Interviewer: The target is bacterial ribosomal RNA large subunit methyltransferase H: MKIKIISIGKIKSKPVTELVSDYFSRLKHYHNASLNSFRDDFYALGEISSSDYLVVMDEHGKKLSSVGLAEFIESRANASTKNLCFFIGGPDGVSDEVKFRANLILSLSDMTFPHELAQAMLLEQLYRASSINRNEPYHRT

The starting nanobody is: EVQLVESGGGLVQAGESLRLSCAASGSTVPFDQMGWYRQPPGKQREGVAAIYLFDVAVYAESVKGRFAISKANAKNTVYLQMNSLRPEDTAVYYCKVILGTTNYWGQGTQVTVSS

The two are predicted to dock like this:
Amino acid sequence: MKIKIISIGKIKSKPVTELVSDYFSRLKHYHNASLNSFRDDFYALGEISSSDYLVVMDEHGKKLSSVGLAEFIESRANASTKNLCFFIGGPDGVSDEVKFRANLILSLSDMTFPHELAQAMLLEQLYRASSINRNEPYHRT
Amino acid sequence: EVQLVESGGGLVQAGESLRLSCAASGSTVPFDQMGWYRQPPGKQREGVAAIYLFDVAVYAESVKGRFAISKANAKNTVYLQMNSLRPEDTAVYYCKVILGTTNYWGQGTQVTVSS
């Protein structure tokens, strides 16, 4: 199963760019993964095939624990999902078209975060979920 | 096989209400998404409302506050309550469900709102 991470807009903060790069590199040790940014939702939708499982990140989405996210990722792999896509909107949020395309809407927290930090947080949580699924010592219960 | 049976369409006057329902059969597991799309005359199909696992709901901006989506899990049925209907709500309304990565569509039901 491939993990595709799709974001809108470029990260301008150098420390955030470094965090994203670090956790993406760690994630690639566990998964075939890609990280791409697009200027808007229209161009991003062009990179999502009809057979992709699309998870949209939205503050009003379903909240999962780190263990819950790990279980979700394993359930998609066990269902023989080819591409598991995570979509992070830009500063203006996610368009209705992208939301209606989504298979699932998830939230990282009840708190509101800048879209750049949300990208870093998602990559950290995907790495954490992968360590849980491999019984590696990153996650502490 | 997943099958969808839509009902509740019709002709109404502006300001009136309709309730659409869609009964889904042929799945032993919950659908990832159940929702409603519409195709206005001479226009492309557009999303109206969708409800996901754990009752997360989304709405098109044009229907927020007027339409409400709900589901009855025991019946695998999704509902669209359409209040304060306007002539621009005139369309063929389609039920859609998602199971894994597969989309299933209903046949459509006509909603016509006269001024």
């Amino acid at each position: 199963m491939k993990i595709k991470i799709i974001s809108i807009g470029k990260i301008k903060s150098k420390p955030v760019t470094e965090l994203v790069s670090d956790y993406f590199s760690r994630l690639k040790h566990y998964h075939n993964a890609s990280l791409n940014s697009f200027r808007d939702d229209f161009y991003a939708l062009g990179e999502i095939s009809s057979s992709d499982y699309l998870v949209v990140m939205d503050e009003h989405g379903k909240k999962l624990s780190s263990v819950g996210l790990a279980e979700f990722i394993e359930s998609r792999a066990n269902a023989s999902t080819k591409n598991l896509c995570f979509f992070i909107g830009g500063p203006d949020g996610v368009s209705d078209e992208v939301k209606f395309r989504a298979n699932l809407i998830l939230s990282l927290s009840d708190m509101t975060f800048p879209h750049e930090l949300a990208q870093a947080m998602l990559l950290e949580q995907l790495y954490r979920a992968s360590s849980i699924n491999r019984n590696e010592p990153y996650h502490r219960t | 096989e997943v099958q969808l049976v839509e009902s509740g369409g019709g002709l109404v006057q502006a300001g009136e209400s309709l309730r659409l329902s869609c009964a889904a059969s042929g799945s032993t597991v919950p659908f990832d998404q159940m929702g409603w799309y519409r195709q206005p005359p001479g226009k492309q199909r557009e999303g109206v409302a969708a409800i996901y696992l754990f009752d997360v709901a989304v709405y098109a901006e044009s229907v927020k506050g007027r339409f409400a989506i709900s589901k009855a899990n025991a019946k695998n049925t999704v509902y669209l309550q359409m209040n304060s209907l306007r002539p621009e709500d005139t369309a063929v309304y389609y039920c859609k469900v998602i199971l894994g990565t597969t989309n299933y569509w209903g046949q459509g039901t006509q909603v016509t709102v006269s001024s």

Designer: All structures and effects on binding here come from computer predictions, not measurements.

Interviewer: Numbering sequentially along each chain, would mutating the binder's threonine 101 to alanine leave binding unaffected?

Designer: No, predicted binding rises. In CDR3, Thr101 rests against the target's Ser51 and Tyr53. Alanine keeps only Ser51, but the binder's Asp32 gains a hydrogen bond and packing with target Asn103. The smaller side chain may let that neighbouring contact settle. This variant becomes the baseline.

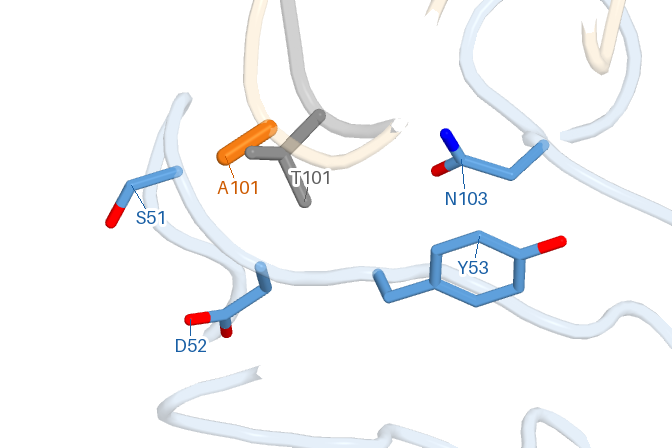
Threonine 101 to alanine, with the old side chain gray, the new one orange, and target Ser51, Tyr53 and Asn103 blue. These views use one predicted model apiece and draw its polar contacts as dashes; the text goes by what most predictions agree on, which may be fewer bonds.

Interviewer: How does glycine 100 to threonine, next door in CDR3, affect the bound state?

Designer: The modelled bound state is about as stable as before. Both residues hydrogen-bond to target Asn103 through their backbone, which needs no particular side chain. Extra packing between binder Tyr37 and target Phe100 brings no clear benefit, so Gly100 stays.

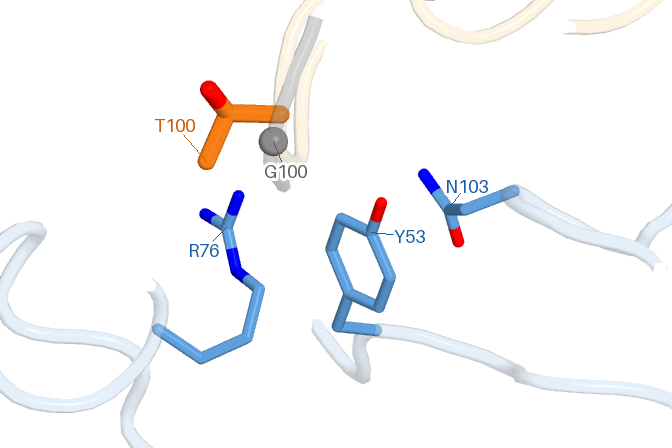
Glycine 100 to threonine, with target Tyr53, Arg76 and Asn103.

Interviewer: Does lysine 96 to tryptophan in CDR3 make a tighter or looser binder than the baseline?

Designer: Far looser, by prediction. Lys96 only grazes target Phe100, whereas tryptophan packs against it, and binder Tyr37 loses its hydrogen bond to the Phe100 backbone. Pairing aromatic rings is often favorable, but this one may crowd its neighbours. Lys96 stays.

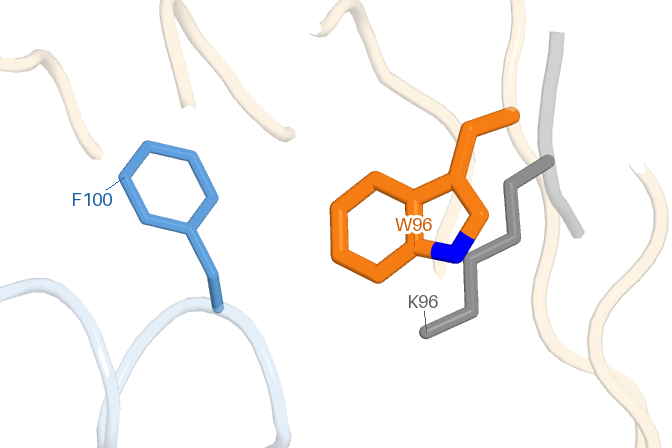
Lysine 96 to tryptophan, with target Phe100.

Interviewer: Is tyrosine 52 to phenylalanine, in CDR2, worth synthesizing if I want tighter binding?

Designer: Likely so, as predicted binding improves. Tyr52 hydrogen-bonds to the backbone of target Lys99 and lies against Ala102, Asn103, Leu104 and Ile105. Phenylalanine gives up that bond and the Leu104 contact but keeps the rest. On this largely nonpolar patch, the hydroxyl's bond may not repay the cost of shedding water. Phe52 joins the baseline.

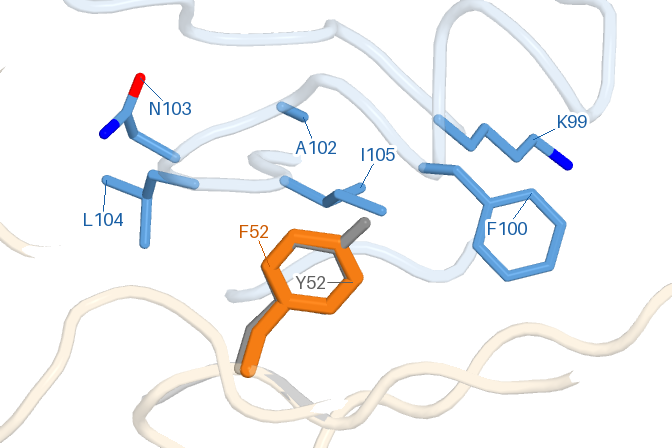
Tyrosine 52 to phenylalanine, with target Lys99, Ala102, Asn103, Leu104 and Ile105.

Interviewer: Is it true that taking phenylalanine 52 to leucine would leave binding unaffected?

Designer: Yes, essentially, in the prediction. Leucine keeps target Ala102 and Ile105 and trades Asn103 for Leu104. Binder Gln33 gains a hydrogen bond to the target's Lys99 backbone and contact with Phe100, and binder Leu53 meets Leu104, while Tyr37 loses its hydrogen bond. These shifts may cancel out, and a ring seems optional here. The baseline keeps Phe52.

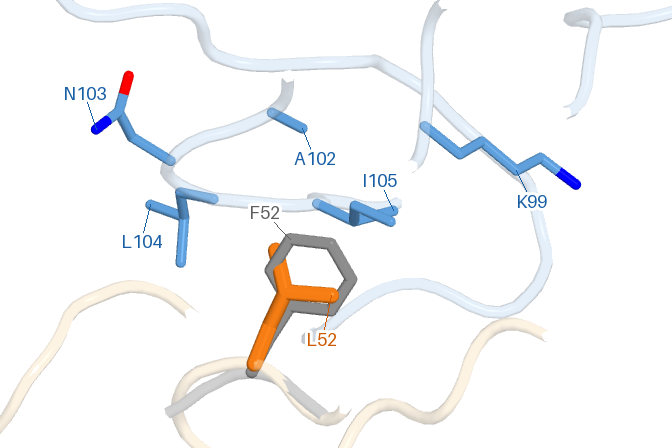
Phenylalanine 52 to leucine, with target Ala102, Asn103, Leu104 and Ile105.

Interviewer: How would you characterise the impact of aspartate 32 to valine, in CDR1?

Designer: The computed bound state is destabilised. Asp32 both hydrogen-bonds to and packs against target Tyr53 and Asn103. Valine's side chain cannot hydrogen-bond and hardly reaches either, which probably explains the drop. Binder Tyr37 also loses its bond to the target backbone. Asp32 stays.

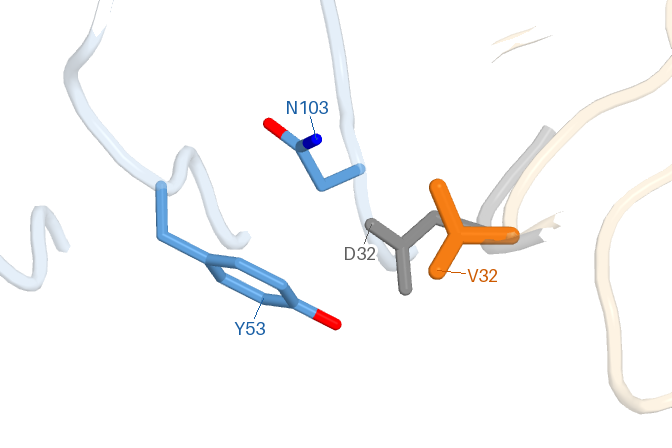
Aspartate 32 to valine, with target Tyr53 and Asn103.

Interviewer: Relative to the baseline, is aspartate 32 to leucine tighter or looser?

Designer: It is predicted to be far looser, and is set aside. No reliable bound arrangement emerges, so there are no new contacts to interpret. Leucine branches like aspartate, but presumably shape alone cannot satisfy the target's polar groups.

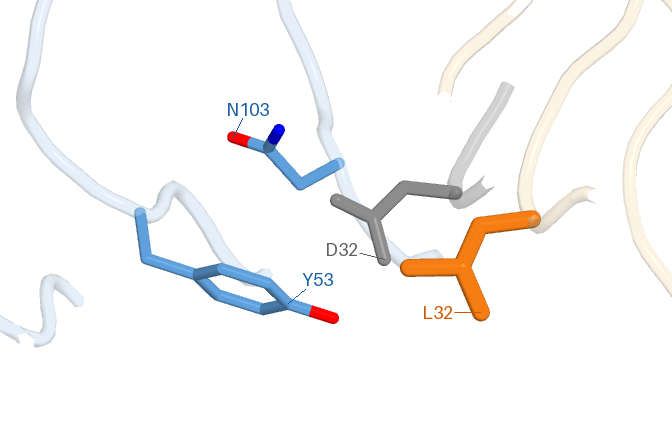
Aspartate 32 to leucine, with target Tyr53 and Asn103.

Interviewer: Would aspartate 32 to threonine be worth making for tighter binding?

Designer: No, it is expected to bind much worse. Threonine only brushes target Tyr53 and Asn103, and binder Ala101 comes away from target Ser51. Its hydroxyl sits closer to the backbone than aspartate's oxygens, so polarity without the reach or charge appears insufficient. Asp32 remains.

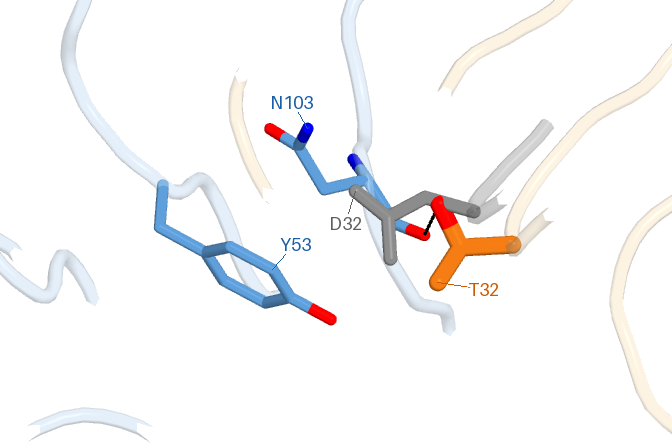
Aspartate 32 to threonine, with target Tyr53 and Asn103.

Interviewer: Would binding be unchanged by aspartate 32 to tyrosine?

Designer: No, predicted binding drops sharply. The binder's placement is too uncertain for contacts to explain why. Tyrosine can hydrogen-bond, but its long ring may overshoot the spot where aspartate meets target Tyr53 and Asn103. The baseline stands.

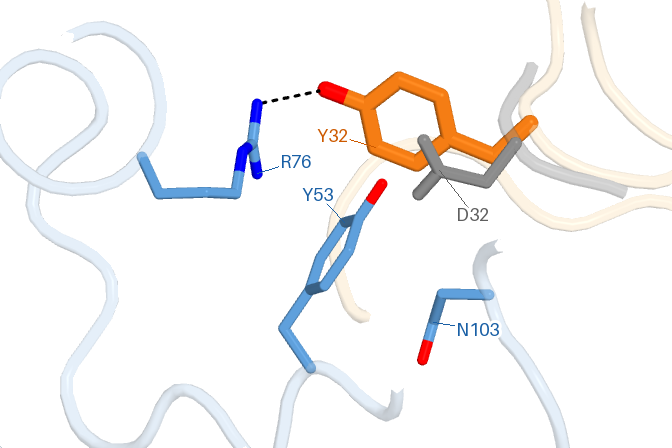
Aspartate 32 to tyrosine, with target Tyr53, Arg76 and Asn103.

Interviewer: What does aspartate 32 to glycine do to the bound state?

Designer: It greatly destabilises the modelled complex. Both hydrogen bonds vanish, leaving a faint touch on target Asn103, and binder Phe54 loses contact with target Leu104. Since removing the side chain also hurts, crowding alone seems unlikely to explain this position. I infer that the carboxylate's bonds matter, and Asp32 is kept.

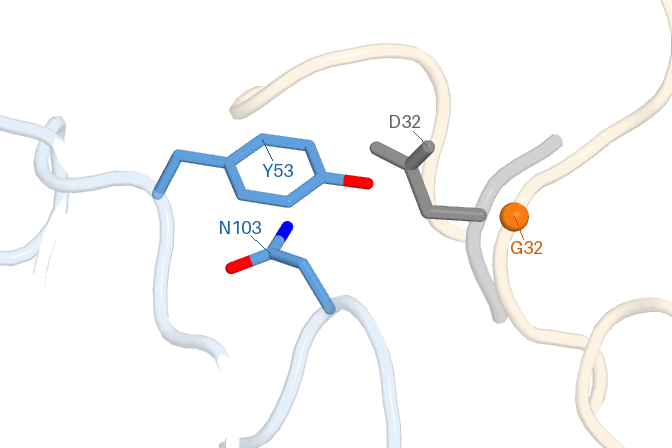
Aspartate 32 to glycine, with target Tyr53 and Asn103.

Interviewer: Is the variant with tyrosine 59 to arginine, in CDR2, tighter or looser?

Designer: Neither, as predicted affinity roughly matches the baseline. Both residues make only glancing contact with target Asp96 and Phe100. Arginine could in principle pair with that aspartate, but no salt bridge appears, perhaps because the position is too peripheral. Tyr59 stays.

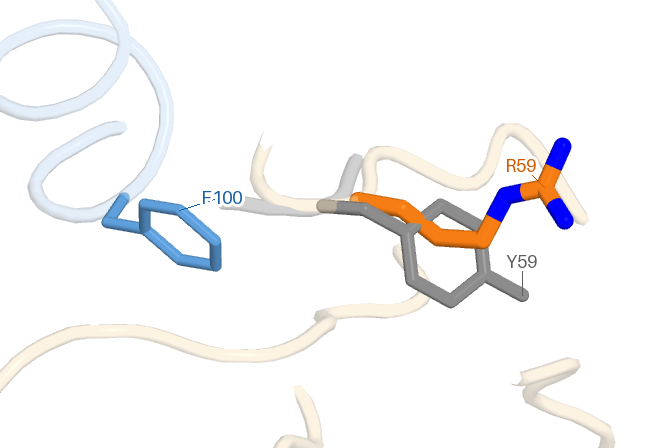
Tyrosine 59 to arginine, with target Phe100.

Interviewer: For tighter binding, should I synthesize valine 58 to serine, also in CDR2?

Designer: No, it is predicted to bind worse. Val58 sits against target Lys99 and Phe100, while serine keeps only Lys99. A small polar side chain is probably a poor partner for the phenyl ring, so the mutation is dropped.

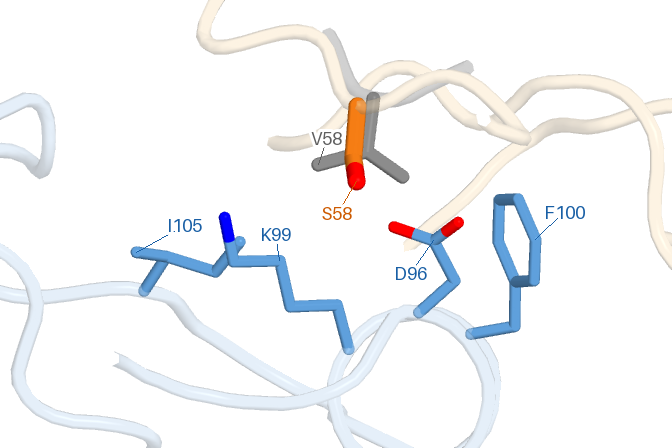
Valine 58 to serine, with target Asp96, Lys99, Phe100 and Ile105.

Interviewer: Would valine 58 to isoleucine leave binding as it is?

Designer: No, computed binding rises. Isoleucine touches the same target residues, Lys99 and Phe100, and its extra carbon may fill the space better. Binder Tyr37 swaps its hydrogen bond to the Phe100 backbone for packing against that residue, which suggests the bond is dispensable. Ile58 is carried into the baseline.

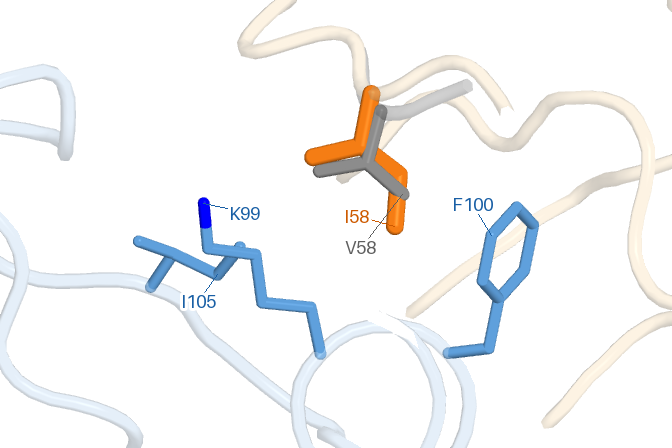
Valine 58 to isoleucine, with target Lys99, Phe100 and Ile105.

Interviewer: How does the bound state respond to the binder's phenylalanine 52 to methionine mutation?

Designer: It is predicted to be destabilised. In this baseline Phe52 covers target Ala102, Asn103, Leu104 and Ile105, and methionine loses Asn103. Leucine lost that contact without a penalty, though, so it cannot be the whole explanation. Methionine's flexible chain may cost more to hold in place. Phe52 stays.

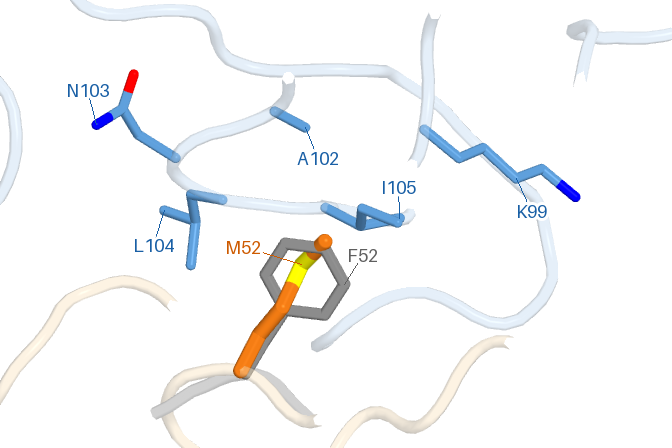
Phenylalanine 52 to methionine, with target Ala102, Asn103, Leu104 and Ile105.

Interviewer: Does isoleucine 58 to phenylalanine make the binder tighter or looser?

Designer: Looser, according to the prediction. Both side chains contact target Lys99 and Phe100, so the contacts don't account for it. A large, flat ring may fit less well than a compact, branched chain. Ile58 is retained.

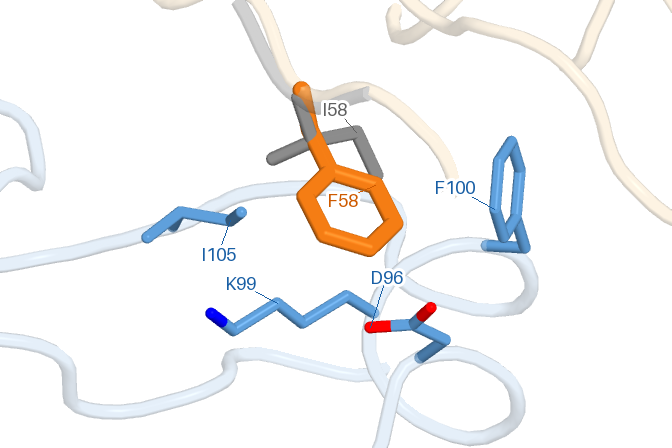
Isoleucine 58 to phenylalanine, with target Asp96, Lys99, Phe100 and Ile105.

Interviewer: Which design comes out best overall?

Designer: The one combining threonine 101 to alanine, tyrosine 52 to phenylalanine and valine 58 to isoleucine. Its predicted binding is far better than the starting nanobody's, and its interface is modelled with confidence.

Its sequence is: EVQLVESGGGLVQAGESLRLSCAASGSTVPFDQMGWYRQPPGKQREGVAAIFLFDVAIYAESVKGRFAISKANAKNTVYLQMNSLRPEDTAVYYCKVILGATNYWGQGTQVTVSS

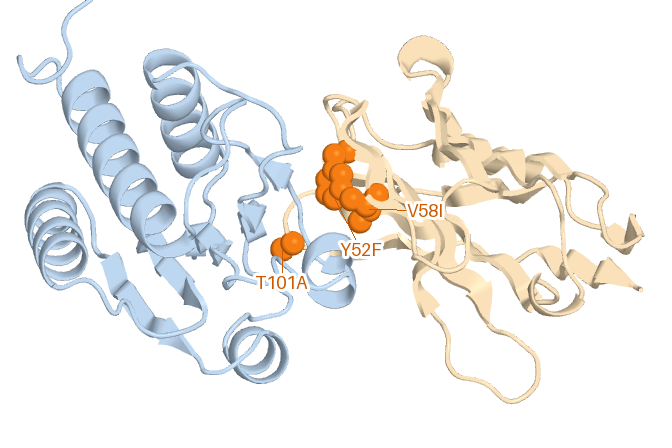
The whole final complex, with the target pale blue, the binder pale orange and the side chains that differ from the start as orange spheres.

Interviewer: What does this target want from a binder?

Designer: The predictions favor a precise polar anchor alongside well-fitted nonpolar packing. The anchor is binder Asp32, hydrogen-bonded to target Tyr53 and Asn103. The binder's Gly100 backbone also bonds to Asn103, and its Gln33 to the backbone of target Phe100 and Ala102.

For packing, they favor phenylalanine at binder position 52, with leucine about as good, over the target stretch from Ala102 to Ile105. They prefer isoleucine at 58, against target Lys99 and Phe100, and a small alanine at 101, beside target Ser51. Binder Tyr37 and Ala50 also meet Phe100, while Phe54 and Val56 together cover target Gly61, Lys62 and Leu104, though alternatives at those positions and at Gln33 are untested.

The predictions argue against replacing the binder's Asp32, and against tryptophan at 96, tyrosine or methionine at 52, and serine or phenylalanine at 58. On the target's nonpolar patch, they appear to favor a close fit over extra bulk or an extra hydrogen bond.